# Designing a nanobody against a Streptomyces I36 protein

The target is a Streptomyces protein of peptidase inhibitor family I36.

Target sequence: MRTRNLLRGVAATALTLSALGLTLGTANADGWKDGWLDNTEFGLFCYEDAQNSVFDLSADDEYFPDDYFKGSKSCAGQTVDDNTRSYINNSCGFFVFVHPNMTGNKGWIPAGHRGNASSEFKDQISSAGRYC

Starting nanobody: QVQLQESGGGLVQAGGSLRLSCAASGSLSSFEDVGWYRQAPGKQREFVAISRDGSALYAGSVKGRFTISRDNAKNTVYLQMNSLEPEDTAVYYCNVERPGESYWGQGTQVTVSA

The site combines target strand residues, including F95, F97, K106, W108, G129 and Y131, with loop residues such as D60, E62, M102 and C132. Numbering is sequential along each chain and follows no antibody scheme. All structures and binding effects here are computed, not measured in a laboratory.

Each variant is built from and compared with the incumbent, the best design so far, initially the starting nanobody.

## 1. Y58H+A59H

Problem: In the binder's CDR2, Y58 grazes target D60 and A59 grazes target E62. Would Y58H+A59H give a stronger or weaker binder?

Solution: Much weaker, by prediction. No reliable binding pose emerges, and such faint original contacts do not explain the loss.

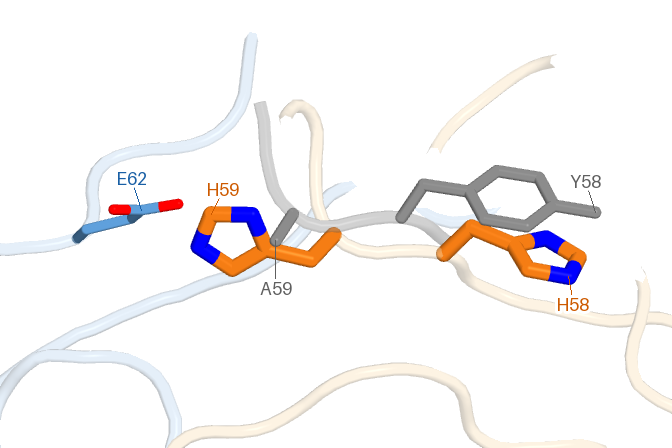
Y58H+A59H near target E62, with old side chains gray, new ones orange and target residues blue. Throughout, dashed lines are the polar contacts of just the one model drawn; the text counts only contacts that most of the models share.

## 2. R52L+L57I

Problem: CDR2 residue R52 lies against target F95, W108 and Y131, sits near K106 and makes a backbone hydrogen bond to Y131. Binder L57 rests on target G129 and Y131. Is R52L+L57I harmful or helpful?

Solution: Very harmful, apparently, and the computed complex becomes uncertain. Leucine's shorter reach or isoleucine's branching near the backbone could be responsible.

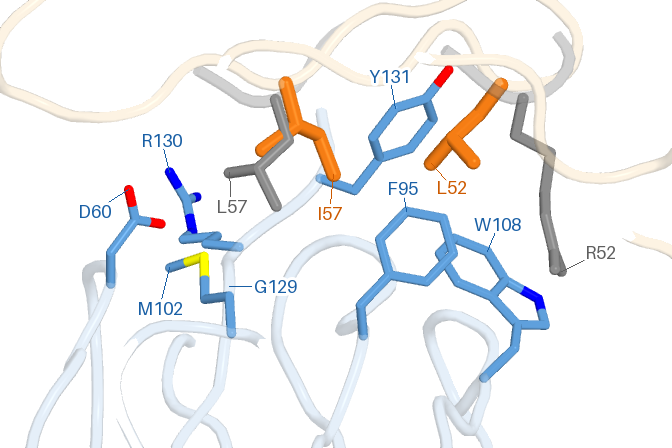
R52L+L57I overlaid on the incumbent's pose, with target F95, W108, G129 and Y131.

## 3. D33W+I50M

Problem: Binder D33, in CDR1, touches target F95 and forms a salt bridge with K106. I50, in CDR2, contacts both. Is D33W+I50M worth making?

Solution: Probably not; binding is predicted to fall sharply. The nanobody finds no dependable placement. Lost charge, added bulk or methionine's flexibility might each contribute.

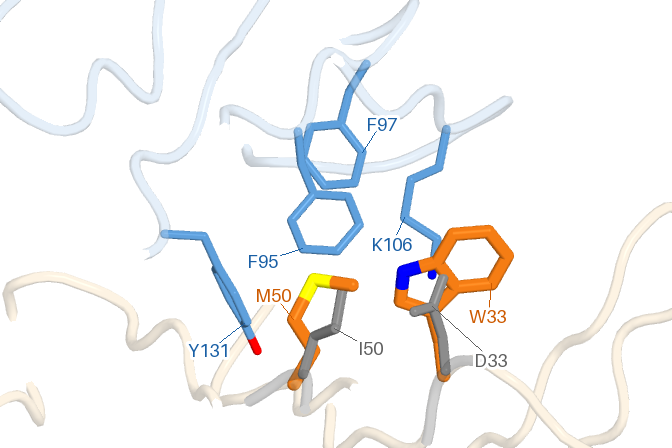
D33W+I50M beside target F95, F97, K106 and Y131.

## 4. D33N

Problem: D33N keeps the size of the aspartate facing target F95 and K106 but removes its charge. Would binding be stronger or weaker?

Solution: Weaker, as modelled. N33 loses the salt bridge and only brushes F95. Binder Y37 gains a hydrogen bond to K106, L57 gains contact with F95 and F97, and R52 no longer sits close to the lysine's charge. These changes seemingly cannot make up for the aspartate.

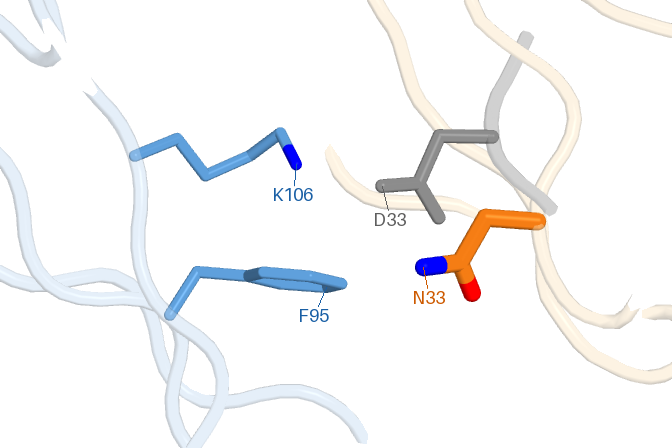
D33N with target F95 and K106.

## 5. D53G+L57F

Problem: CDR2 residue D53 hydrogen-bonds to target Y131 through backbone and side chain, while binder L57 covers G129 and Y131. Does D53G+L57F harm or help?

Solution: It appears to harm predicted binding greatly, leaving no trustworthy pose. Glycine may loosen the loop, or phenylalanine may be too bulky.

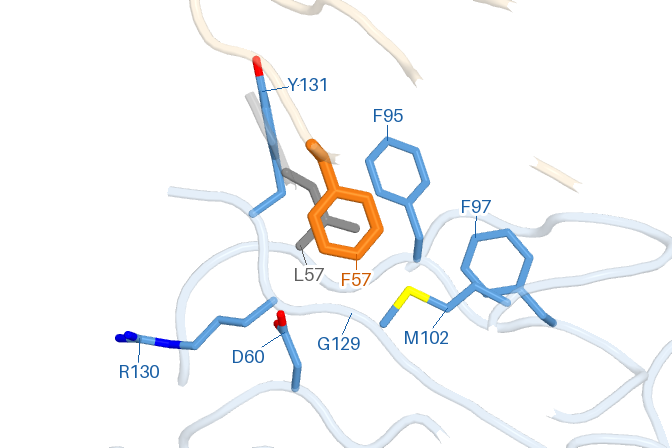
L57F among target F95, F97, G129 and Y131.

## 6. D53E+L57F

Problem: D53E+L57F lengthens the acid bonded to target Y131 and again enlarges the leucine over G129. Worth it?

Solution: Probably not; a steep drop in binding is predicted, with the arrangement unresolved. Suspicion falls on L57F, shared with the previous variant, although neither variant isolates it.

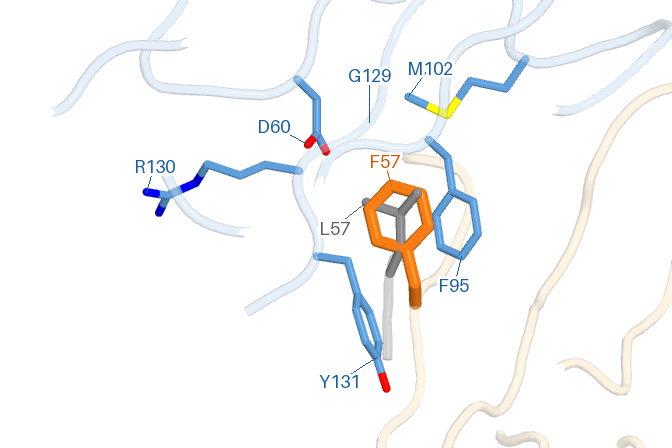
L57F with target F95, M102, G129 and Y131.

## 7. R52I

Problem: Binder R52 spans target F95, W108 and Y131 but brings a positive charge near K106. Would R52I make a stronger or weaker binder?

Solution: Far weaker, the prediction says, with no convincing complex. Arginine's long chain and flat, charged tip suit aromatic rings, which may outweigh any repulsion from the lysine.

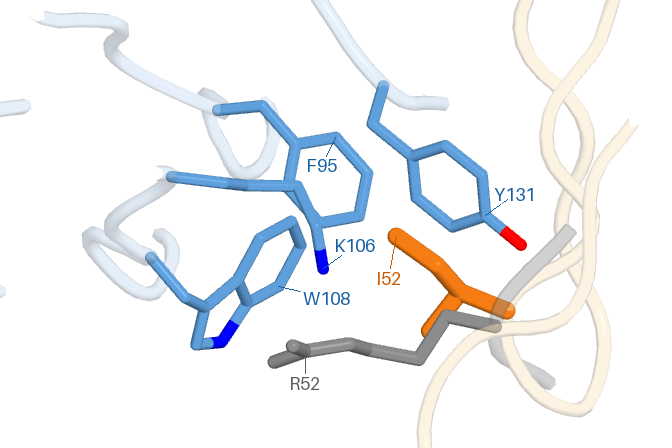
R52I overlaid on the incumbent's pose, with target F95, K106, W108 and Y131.

## 8. R52L

Problem: R52L alone offers leucine to the target rings that the arginine contacts. Is it harmful or helpful?

Solution: Apparently very harmful to computed binding, and the pose is again doubtful. Leucine probably lacks the necessary reach or charge. This mutation suffices for a large loss without L57I.

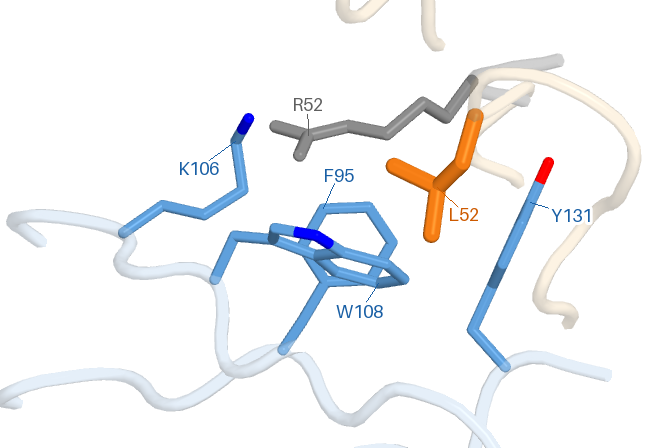
R52L overlaid on the incumbent's pose, beside target F95, K106, W108 and Y131.

## 9. R52F

Problem: R52F puts a ring where the arginine meets target F95, W108 and Y131. Is that worthwhile?

Solution: Probably not; binding is expected to fall greatly. No clear pose is found, suggesting that a flat, hydrophobic group cannot stand in for arginine here.

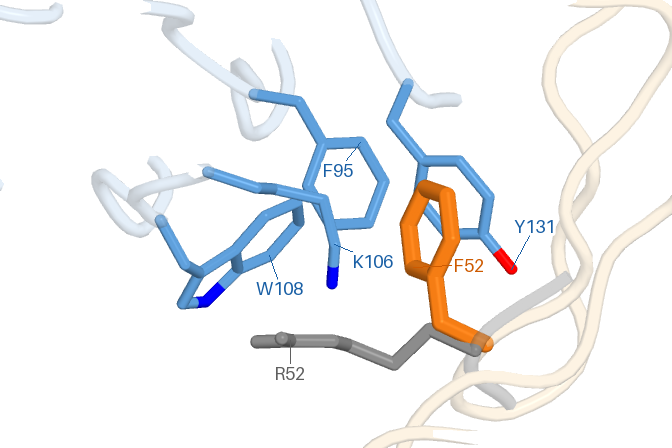
R52F overlaid on the incumbent's pose, near target F95, K106, W108 and Y131.

## 10. I50Y+R52I

Problem: Binder I50 touches target F95 and K106, beside the aromatic contacts of R52. Would I50Y+R52I bind more strongly or more weakly?

Solution: Much more weakly, by prediction, and its placement is unreliable. R52I fares similarly alone, so little can be inferred about the tyrosine.

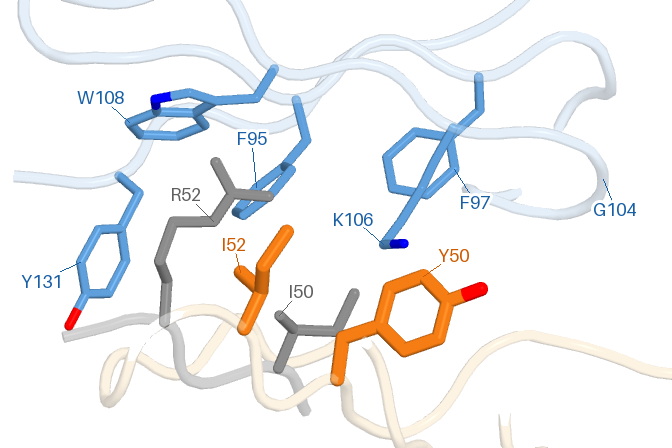
I50Y+R52I with target F95, F97, K106, W108 and Y131.

## 11. L57R

Problem: L57R puts a long, charged side chain where leucine meets target G129 and Y131. Harmful or helpful?

Solution: Severely harmful, judging by the prediction, which yields no credible pose. This patch probably prefers a compact, nonpolar side chain, and target R130 nearby might repel an arginine.

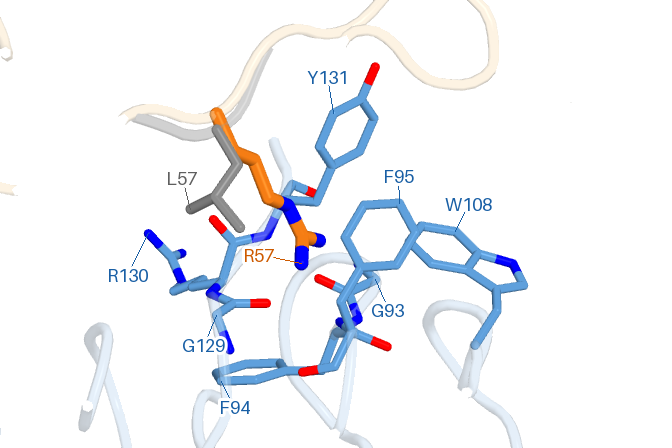
L57R overlaid on the incumbent's pose, with target F95, G129, R130 and Y131.

## 12. I50L

Problem: I50L moves a branch in the side chain lying against target F95 and K106. Is it worth making?

Solution: Probably, yes. A gain in binding is predicted, and this variant becomes the incumbent. L50 keeps the same partners, while binder L57 gains contact with target F97 and D33 loses its packing against F95. Leucine's shape may let the hydrophobic surfaces settle together better.

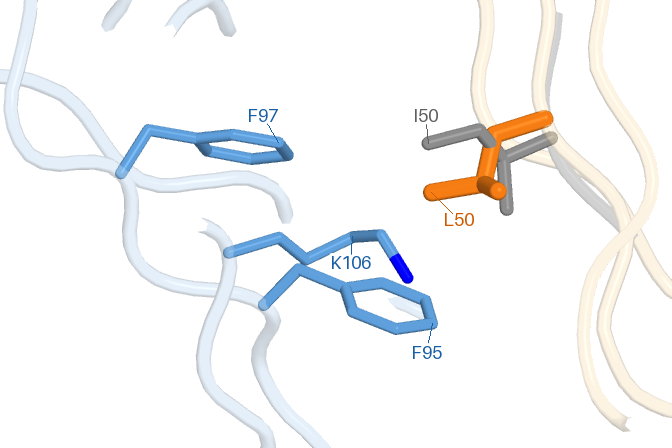
I50L with target F95, F97 and K106.

## 13. S29A

Problem: Binder S29, in CDR1, has no consistent contact with the target. Would adding S29A make binding stronger or weaker?

Solution: Neither; predicted binding is comparable, so S29A is not kept. A29 also lacks a steady partner, which probably explains the result. Binder D53 loses its side-chain hydrogen bond to target Y131 at no evident cost.

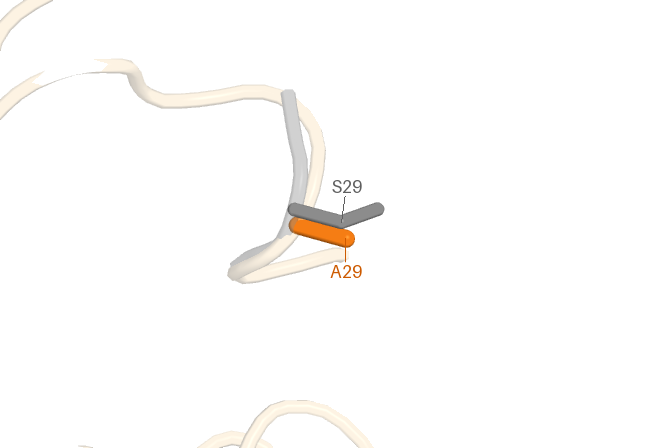
S29A, with no target residue close enough to draw.

## 14. G54A+A56G

Problem: CDR2 residues G54 and A56 only skim target Y131. Is G54A+A56G harmful or helpful?

Solution: Helpful, apparently: modelled binding improves, and both mutations join I50L in the incumbent. The new residues still only skim Y131, so contacts do not explain the gain. Moving the glycine may favor the loop's bound shape, but neither mutation can be credited alone.

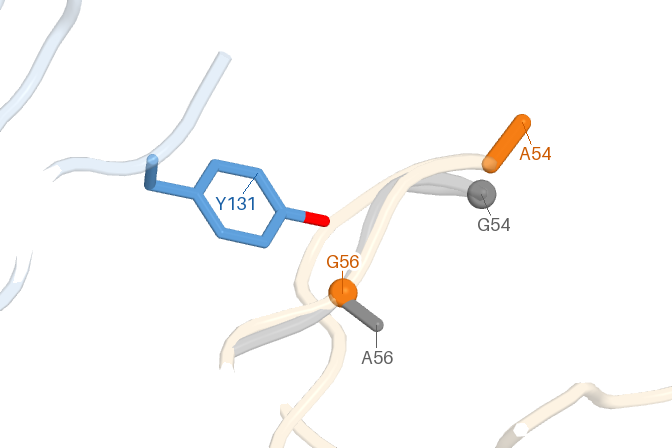
G54A+A56G beside target Y131.

## 15. D53G

Problem: In this incumbent, binder D53 holds target Y131 only through a backbone hydrogen bond. Is D53G worth it?

Solution: Not for binding; essentially no change is expected, and the incumbent stays. G53 preserves the backbone bond, binder S51 gains a hydrogen bond to Y131, and S55 stops packing against it. The acid seems dispensable here, which further implicates L57F in variant 5, though the backgrounds differ.

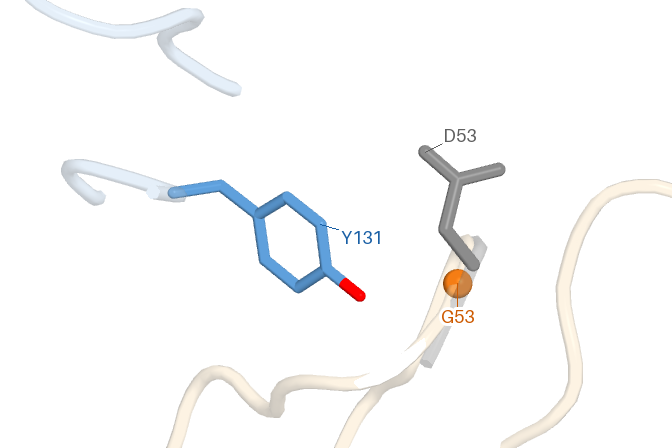
D53G beside target Y131.

## What the target wants

The best design is variant 14, carrying I50L+G54A+A56G, and it is predicted to bind far better than the start, with a confidently modelled interface.

Final sequence: QVQLQESGGGLVQAGGSLRLSCAASGSLSSFEDVGWYRQAPGKQREFVALSRDASGLYAGSVKGRFTISRDNAKNTVYLQMNSLEPEDTAVYYCNVERPGESYWGQGTQVTVSA

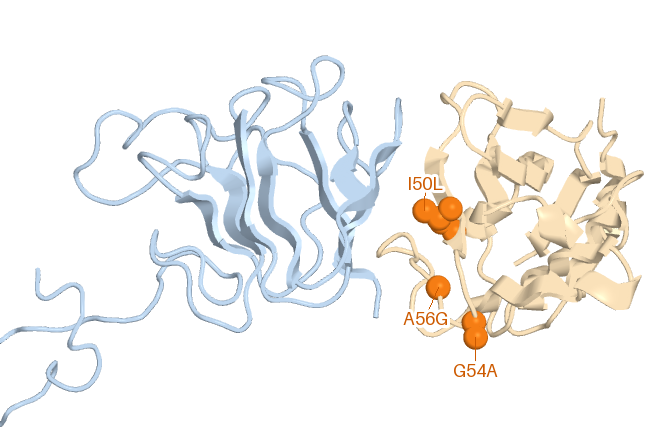
The final complex, with the target pale blue, the binder pale orange and the side chains changed by I50L+G54A+A56G as orange spheres.

The predictions favor a CDR2 fitted closely to the target's aromatic patch. Binder position 52 calls for arginine across target F95, W108 and Y131. Leucine suits position 50, against target F95 and K106, and position 57, against target F95, F97 and G129. Binder D53 and S55 make backbone hydrogen bonds to Y131, and S55 also bonds to the backbone of target C132. Position 53 tolerates glycine, while A54 and G56 are favored as a pair.

Around this core, binder D33 and E97 form salt bridges with target K106. From the framework, F47 rests on target M102, G60 makes a backbone hydrogen bond to target E62, and K63 pairs with target D60. Of these surrounding binder positions, only 33 is varied, and the predictions favor keeping it acidic.

They argue against hydrophobic replacements for R52, arginine at 57 and probably phenylalanine there too. Y58H+A59H and D33W+I50M are also disfavored, with the blame within each pair unresolved.